# Side-chain substitutions in an antibody Fv designed against the toxin RelE

The target was the addiction module toxin RelE from Candidatus Gottesmanbacteria: MELIIHTEVDAFVATLEKPTRSKWTRHLLLLEQYGKALGMPHARKITSTLSELRIRGTQEVRALYAFEQGRICILHAFLKKTQKIPAREIATAEKRRQALTMT

The starting design was an antibody Fv, numbered sequentially along each chain, with H: and L: marking its heavy- and light-chain residues: VH: EVQLQQSGAELVKPGASVKLSCTASGFTTKNYHIHWVKQRPEQGLEWIGRIDLEDGSTRYDPKFQGKATITADTSSNSAYLQVSSLTSEDTAVYYCARDMGPIPVLKYWGQGTSVTVSS VL: DIQMTQTTSSLSASLGDRVTISCRASQDIDKFVNWYQQKPDGTVKLLIYYAELLRSGVPSRFSGSGSGTDYSLTISNLEQEDVATYFCQQFDSAPATFGGGTKLEIK

Here is the predicted structure of the unmutated complex.
Amino acid sequence: MELIIHTEVDAFVATLEKPTRSKWTRHLLLLEQYGKALGMPHARKITSTLSELRIRGTQEVRALYAFEQGRICILHAFLKKTQKIPAREIATAEKRRQALTMT
Amino acid sequence: EVQLQQSGAELVKPGASVKLSCTASGFTTKNYHIHWVKQRPEQGLEWIGRIDLEDGSTRYDPKFQGKATITADTSSNSAYLQVSSLTSEDTAVYYCARDMGPIPVLKYWGQGTSVTVSS
Amino acid sequence: DIQMTQTTSSLSASLGDRVTISCRASQDIDKFVNWYQQKPDGTVKLLIYYAELLRSGVPSRFSGSGSGTDYSLTISNLEQEDVATYFCQQFDSAPATFGGGTKLEIK
Repeated sequence: MELIIHTEVDAFVATLEKPTRSKWTRHLLLLEQYGKALGMPHARKITSTLSELRIRGTQEVRALYAFEQGRICILHAFLKKTQKIPAREIATAEKRRQALTMT
Repeated sequence: EVQLQQSGAELVKPGASVKLSCTASGFTTKNYHIHWVKQRPEQGLEWIGRIDLEDGSTRYDPKFQGKATITADTSSNSAYLQVSSLTSEDTAVYYCARDMGPIPVLKYWGQGTSVTVSS
Repeated sequence: DIQMTQTTSSLSASLGDRVTISCRASQDIDKFVNWYQQKPDGTVKLLIYYAELLRSGVPSRFSGSGSGTDYSLTISNLEQEDVATYFCQQFDSAPATFGGGTKLEIK
């Protein structure tokens, strides 16, 4: 299953420290390999359409992704600051997801 | 299924240039690269460089800078490798390969194009 | 540049054998290594990526392992179709470099 990375996600990942970027790459590889079967501790479902990729370590990174048109779409990524994912992060990912389905 | 079809074998003279093609089919994807790999007779594989088919950006192994030029034509979903100032050292099979998008794992390979440089 | 070394250039084994092919990096590459198979006709295929992840459609008798600088590809229950040259490749940093290859033959 192919991975599609939103350009803002690529920009965000470029700001991370190298150990975190390596973990990011590892988590993308796991997601590509396992798809919907990828679960805790690496991933979990958060809405009917969105799932969360969990990169833990000195930088705590979360990425919101969806399965659309046979592809894995990485829509939004951010540093975890709170126990719950802020609604603005979910809204950003959902807006980007909807833009993909307009075609 | 993703397929990469490469152009046919080339017999060329020293000092000339050659332009090889690689056409991708079986998918429509964003943010992936086409890589070029050289294999001299009875030798291992050497990474030459890669190109992003969307924006045309390239990266090369420094030892191929000035020798190899990678270009793309997004309308035909094709990448090209030009090898200039040919010598016997350029006699090789040249492979194109497609990665896994943002991850430089060469998942799909073309059949290879044989280039023979002879006087 | 990161150098990838496969000290065994040629290996002979019997059908049904378990074979291990080794690859060493000149520095820690944190499992950023792939394994490729090149058949005698020149066809190249990805087998293993990120040291241990099996590409879909590759037989489960292939496995990969390692960490740090030392990596290996294992073929259990060797079959005739496994006659090939096997290459490791690091993708920790550019340029992506290949090992010299290990040619596997059936005796």

All structures and binding effects described here were predicted by computation, and none was measured experimentally.

## Light-chain residues and CDR-H3 along the target helix

The first variant had phenylalanine in place of L:Tyr50 and was predicted to bind more weakly than the starting design. In CDR-L2, the tyrosine had rested against Arg26 and Leu29 of the target helix. Phenylalanine lacks only the hydroxyl, so that group appeared to matter, although it had formed no evident hydrogen bond to the target. The variant could not be placed reliably on RelE, and the starting design remained the running best.

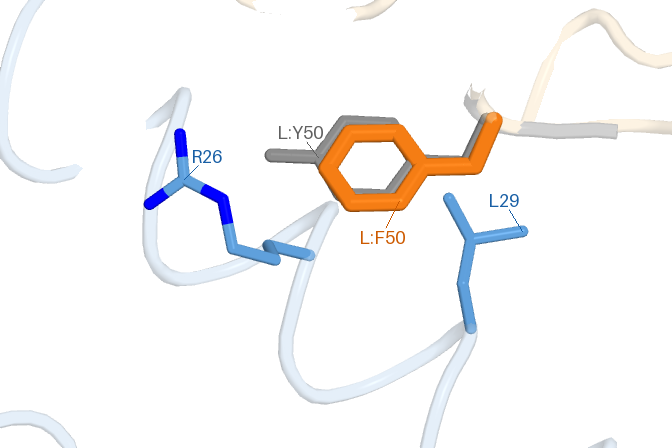
Phenylalanine in place of L:Tyr50 beside target Arg26 and Leu29, with the old side chain gray, the new one orange and the target residues blue. The close-ups each come from a single predicted structure, whose polar contacts are dashed; the text counts only contacts that most of the models share.

Asparagine in place of H:Arg98, together with leucine in place of H:Ile103, was predicted to weaken binding greatly. Both positions lie in CDR-H3, where the arginine had formed a salt bridge with target Glu2 and the isoleucine had packed against Thr25, Leu28 and Leu29 of the target. Asparagine is short and uncharged, and leucine branches at a different carbon from isoleucine. Either could have been costly, and no dependable complex emerged to show how.

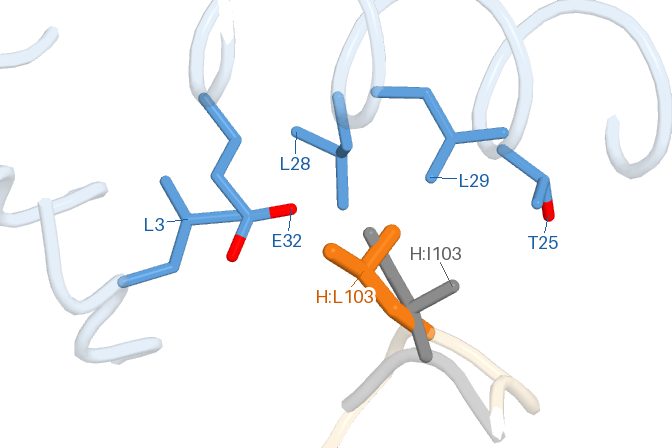
Leucine in place of H:Ile103, with target Leu3, Thr25, Leu28, Leu29 and Glu32.

With leucine in place of L:Phe32 and glutamate in place of L:Asp92, the Fv was predicted to bind much more weakly. The CDR-L1 phenylalanine had covered target Ser22 and Thr25, while the CDR-L3 aspartate had paired with target Lys18. The new contacts were uncertain. Leucine may cover small helical residues less well than a flat ring does, and glutamate carries the same charge farther out, but the two effects were not separated.

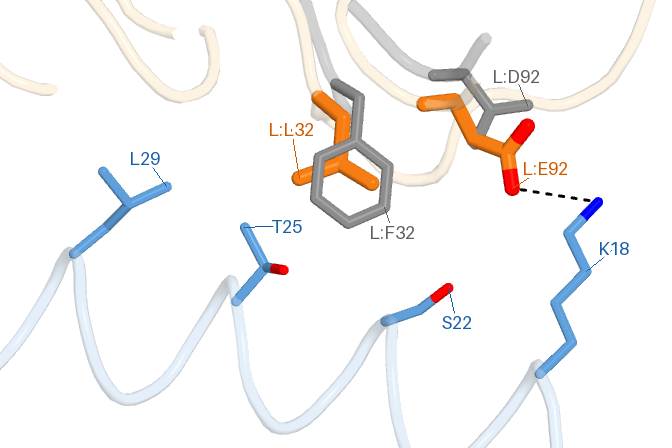
Leucine in place of L:Phe32 and glutamate in place of L:Asp92, with target Lys18, Ser22, Thr25 and Leu29.

The next variant combined isoleucine in place of H:Phe27, aspartate in place of H:Ile103 and glutamine in place of L:Phe91, and it was predicted to bind far more weakly. H:Phe27 in CDR-H1 had only grazed target Glu2, whereas the other two residues had both packed against target Leu29. No reliable binding mode was found. Burying a carboxylate and an amide against leucines is generally unfavorable, which offered a plausible explanation.

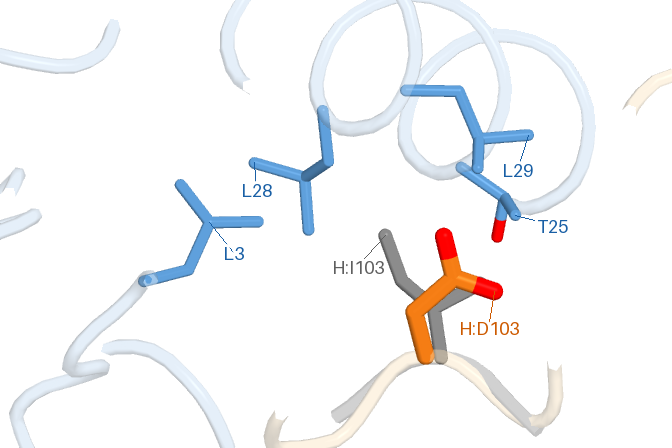
Aspartate in place of H:Ile103, laid onto the earlier design's pose beside target Leu3, Thr25, Leu28 and Leu29.

Alanine in place of H:Val105 and methionine in place of L:Tyr49 were together predicted to weaken binding sharply. The CDR-H3 valine had made only marginal contact with target Leu29. The tyrosine, although a framework residue, had packed on that leucine and hydrogen-bonded to target Glu32 and Gln33. Methionine has neither ring nor hydroxyl, making it the likelier cause, though the pairing and an uncertain complex left this unproven.

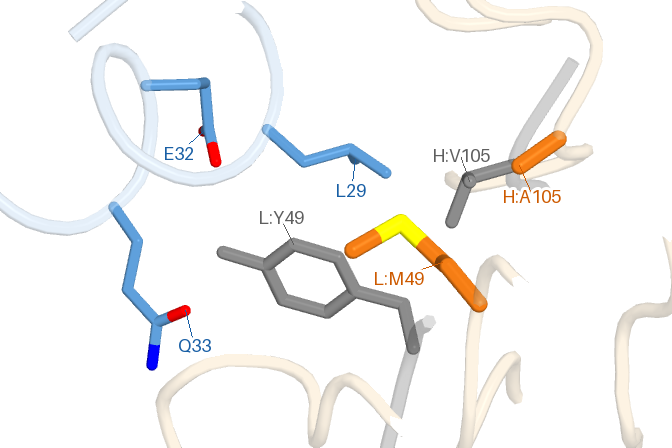
Methionine in place of L:Tyr49 and alanine in place of H:Val105, with target Leu29, Glu32 and Gln33.

A variant carrying methionine in place of H:Phe27 and phenylalanine in place of L:Tyr50 was predicted to bind much more weakly, and its position on the target was unresolved. The loss exceeded that from altering only the tyrosine over target Arg26 and Leu29. Methionine therefore seemed to add a cost, which the faint contact between H:Phe27 and target Glu2 did not explain.

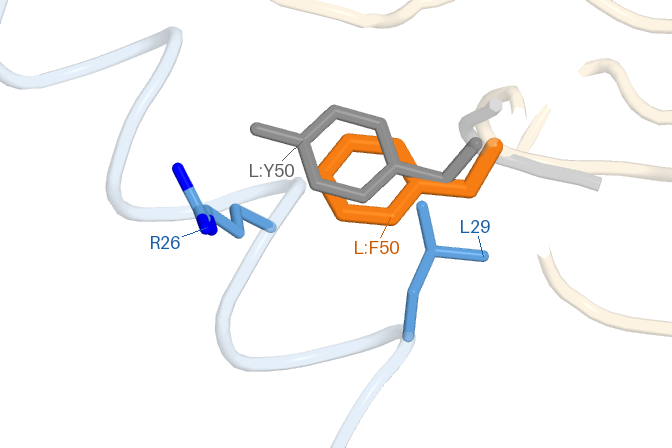
Phenylalanine in place of L:Tyr50, with target Arg26 and Leu29.

Proline in place of H:Lys107 was predicted to weaken binding. This lysine, near the end of CDR-H3, had formed a salt bridge with target Glu32. Proline both removes the charge and constrains the backbone, so without a trustworthy model of the complex, the lost ion pair and a distorted loop remained equally reasonable explanations.

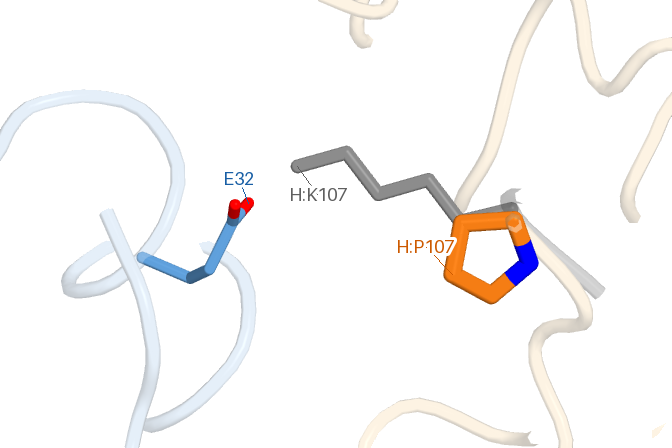
Proline in place of H:Lys107, with target Glu32.

Phenylalanine in place of H:Lys30, paired with leucine in place of H:Ile103, gave a variant predicted to bind more weakly. The CDR-H1 lysine had made no lasting contact with the target, so suspicion fell on the fit of leucine against target Thr25, Leu28 and Leu29. The new interface was poorly defined, however, and an indirect effect of the phenylalanine could not be excluded.

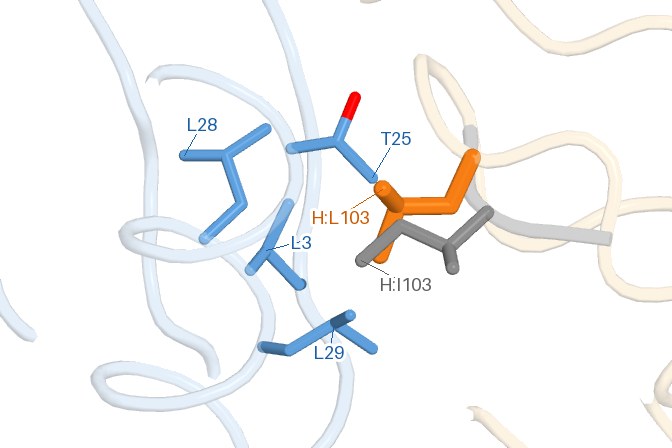
Leucine in place of H:Ile103, with target Leu3, Thr25, Leu28 and Leu29.

When glutamate in place of H:Pro102 was combined with tryptophan in place of L:Tyr49, the Fv was predicted to bind far more weakly. The CDR-H3 proline had lain against target Ile5, and the tyrosine had engaged target Leu29, Glu32 and Gln33. Tryptophan is bulkier and lacks the hydroxyl, while glutamate adds negative charge facing a site that already has acidic residues. Either might explain why no convincing complex was obtained.

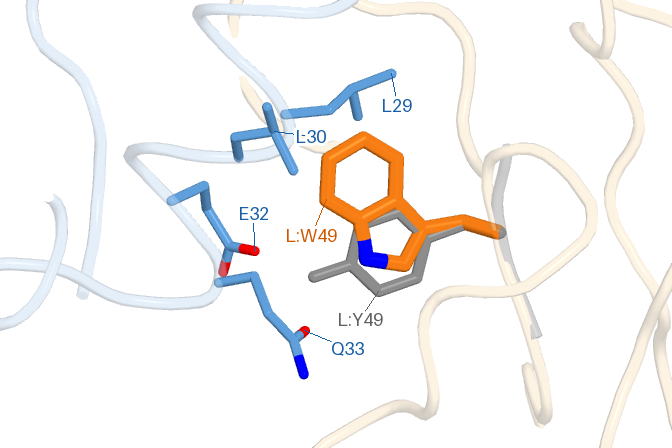
Tryptophan in place of L:Tyr49, laid onto the earlier design's pose beside target Leu29, Leu30, Glu32 and Gln33.

Tyrosine in place of H:Phe27 with leucine in place of H:Ile103 was predicted to weaken binding greatly. The fate of the earlier contacts, slight at target Glu2 and extensive on the helix, could not be determined. Every variant containing this leucine had fared poorly, suggesting that the helix favored the β-branched shape of isoleucine, although leucine was never tested alone. The starting design was still the running best.

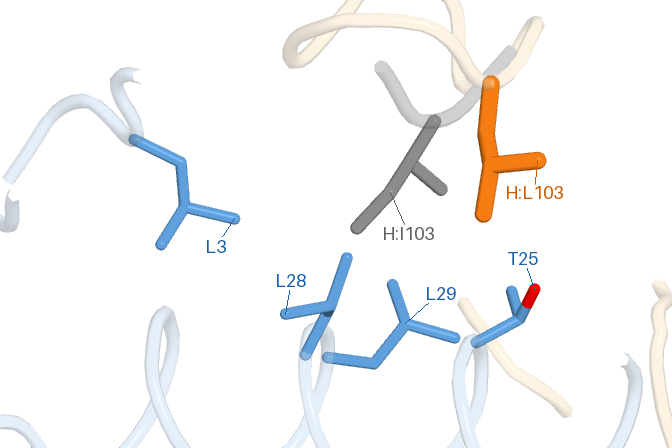
Leucine in place of H:Ile103, laid onto the earlier design's pose beside target Leu3, Thr25, Leu28 and Leu29.

## Heavy-chain loops near target Arg71 and Glu32

Arginine in place of H:Phe27 was predicted to leave binding about the same. Where phenylalanine had brushed target Glu2, arginine lay near the like charge of target Arg71, and the backbone hydrogen bond from L:Leu54 to target Gln33 disappeared. The contacts did not explain why these changes cost so little, but an aromatic ring seemed dispensable here. The substitution was not kept.

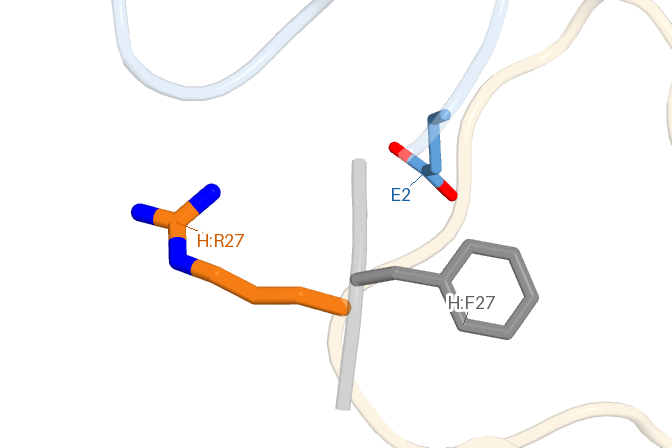
Arginine in place of H:Phe27, with target Glu2.

A variant with isoleucine in place of both H:Thr28 and H:Met100 was predicted to bind much more tightly. In CDR-H1, H:Ile28 packed against target Arg71, which threonine had scarcely reached. In CDR-H3, H:Ile100 retained the methionine's contact with target Glu32 and added one with Leu29. Elsewhere, H:Tyr32 gained hydrogen bonds to target Glu2 and the backbone of Leu3, and L:Tyr49 gained packing on target Gln33.

Isoleucine offers more nonpolar surface than threonine and is less flexible than methionine, so either substitution could have improved the fit. Both were carried forward in the new running best.

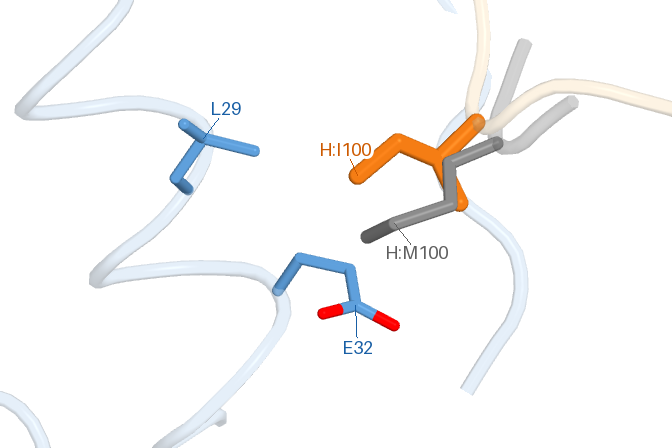
Isoleucine in place of H:Met100, with target Leu29 and Glu32.

## CDR-L2 at the end of the helix

Phenylalanine in place of L:Leu53 was predicted to weaken binding relative to this running best. The leucine had packed against target Leu29 and Gln33, and the ring also reached Leu30. However, target Gln33 lost its packing with L:Tyr49 and its hydrogen bond to the L:Leu54 backbone, and H:Tyr32 lost its bond to target Glu2. The larger side chain may have gained its contact at the expense of others.

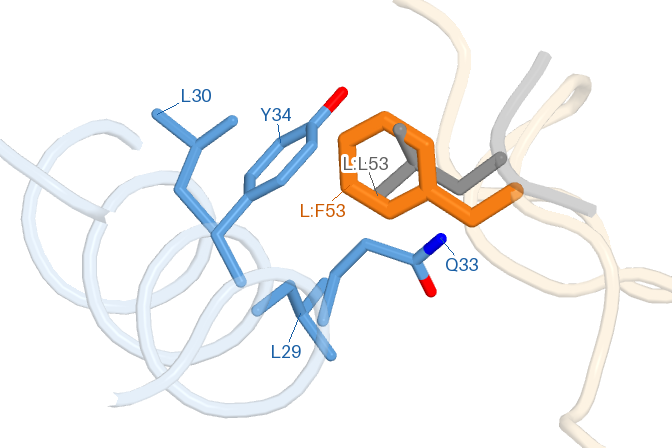
Phenylalanine in place of L:Leu53, with target Leu29, Leu30, Gln33 and Tyr34.

Glycine in place of L:Lys31, combined with phenylalanine in place of L:Leu53, produced a variant predicted to bind more weakly. Neither lysine nor glycine at this CDR-L1 position engaged the target consistently. The ring now extended to target Tyr34 as well, yet the same two light-chain contacts with Gln33 were lost. Touching more residues apparently did not compensate, and neither substitution was retained.

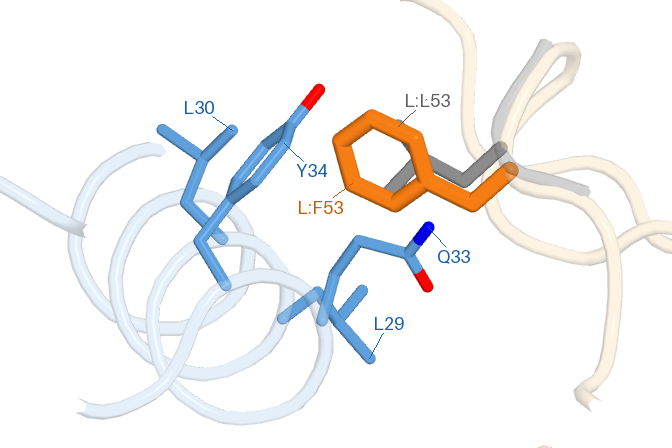
Phenylalanine in place of L:Leu53, shown against target Leu29, Leu30, Gln33 and Tyr34.

## Heavy-chain loops at the N-terminal strand

Lysine in place of H:Pro102 was predicted to strengthen binding. The proline had packed on target Ile5, whereas the lysine found no stable partner. H:Val105 gained packing on target Leu29, but H:Tyr32 lost both hydrogen bonds to the target, so the contacts did not readily explain the gain. Releasing the proline's constraint may have let CDR-H3 settle, or a positive charge may have suited acidic target residues such as Asp10 from a distance. This variant became the running best.

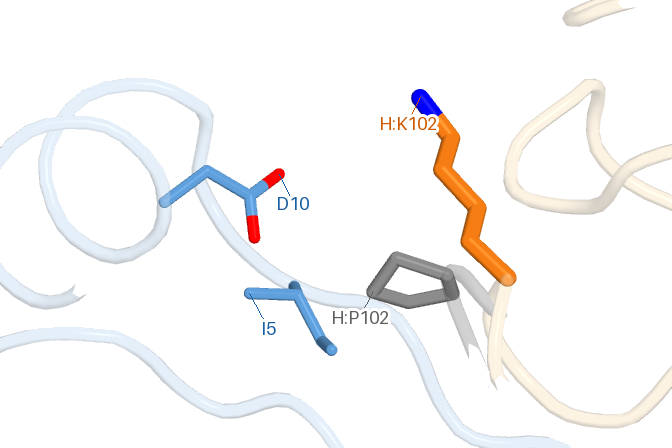
Lysine in place of H:Pro102, with target Ile5 and Asp10.

Phenylalanine in place of H:Tyr32, glycine in place of H:Glu54 and alanine in place of H:Gly101 together gave an Fv predicted to bind more tightly. H:Phe32 packed on target Ile4, whereas the tyrosine had by then lost steady contact. H:Ala101 packed on target Leu3 and Ile5, where glycine had only skimmed Ile5. The CDR-H2 position, H:54, had no persistent contact before or after.

Elsewhere, H:Ile100 renewed its packing on target Leu29, while H:Thr29 lost contact with target Ile4 and H:Asn31 lost its hydrogen bond to the Ile5 backbone. Better nonpolar coverage of the strand was a plausible cause of the gain, though no substitution was isolated. All three entered the running best.

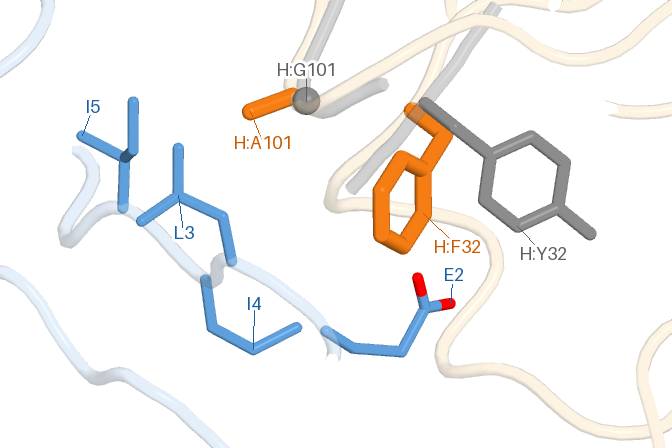
Alanine in place of H:Gly101 and phenylalanine in place of H:Tyr32, with target Glu2, Leu3, Ile4 and Ile5.

## CDR-L2 beside target Leu30

On this background, phenylalanine in place of L:Leu53 was predicted to leave binding essentially unchanged. Leucine already reached target Leu29, Leu30 and Gln33, and the ring touched the same residues. Salt bridges appeared from H:Lys107 to target Glu2 and from L:Asp30 to target Arg26. Meanwhile, H:Ile100 and H:Val105 lost their packing on target Leu29, and L:Tyr49 exchanged its hydrogen bond to target Glu32 for packing. These changes seemed to cancel, and leucine was kept.

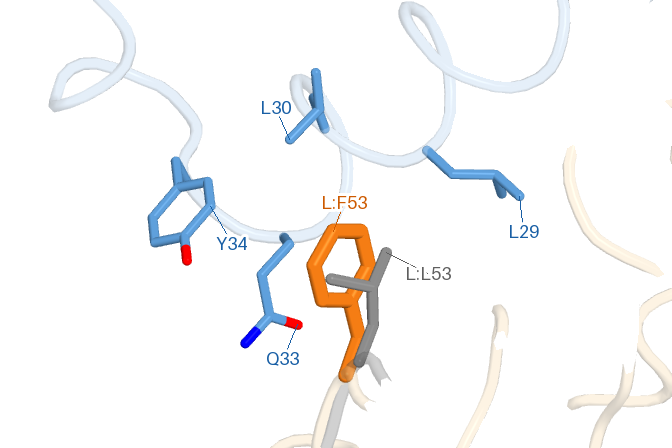
Phenylalanine in place of L:Leu53, beside target Leu29, Leu30, Gln33 and Tyr34.

## The interface as a whole

The best design overall carried H:Ile28, H:Phe32, H:Gly54, H:Ile100, H:Ala101 and H:Lys102, with the light chain unchanged. It was predicted to bind much more tightly than the starting design, and its interface was modelled with confidence.

Its sequence was: VH: EVQLQQSGAELVKPGASVKLSCTASGFITKNFHIHWVKQRPEQGLEWIGRIDLGDGSTRYDPKFQGKATITADTSSNSAYLQVSSLTSEDTAVYYCARDIAKIPVLKYWGQGTSVTVSS VL: DIQMTQTTSSLSASLGDRVTISCRASQDIDKFVNWYQQKPDGTVKLLIYYAELLRSGVPSRFSGSGSGTDYSLTISNLEQEDVATYFCQQFDSAPATFGGGTKLEIK

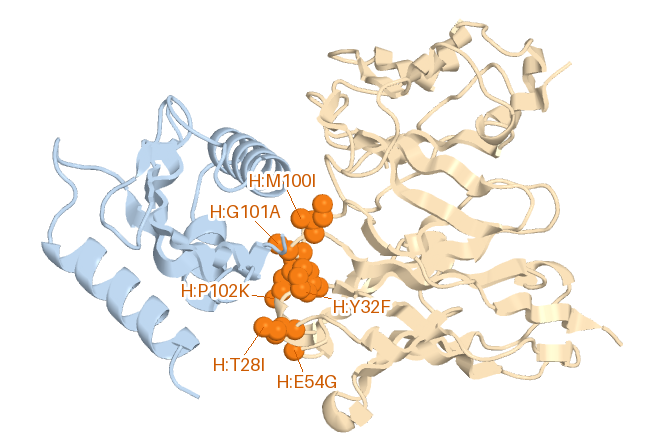
The whole final complex, with the target pale blue, the binder pale orange and the side chains that differ from the start as orange spheres.

The predictions favored a binder that enclosed target Leu29 in nonpolar side chains: branched aliphatic residues at H:100, H:103, H:105 and L:53, and aromatic rings at L:49, L:50 and L:91. L:Phe32 extended this cover to target Ser22 and Thr25. Polar contacts bordered the patch, with H:Arg98 pairing with target Glu2, H:Lys107 and L:Tyr49 engaging target Glu32, and the L:Leu54 backbone bonding to target Gln33. On the target's strands, the favored combination set H:Phe32 against Ile4, the small H:Ala101 against Leu3 and Ile5, and H:Ile28 against Arg71. Lysine was preferred to proline at H:102 despite having no steady contact.

The predictions disfavored removing the hydroxyl of L:Tyr50 or placing proline at H:107, and phenylalanine at L:53 brought no benefit. Less certainly, because these substitutions came only in combinations, they argued against replacing L:Tyr49, L:Phe32 or H:Arg98, exchanging H:Ile103 even for leucine, and putting charged or polar side chains at H:103 and L:91, against the leucines of the target helix.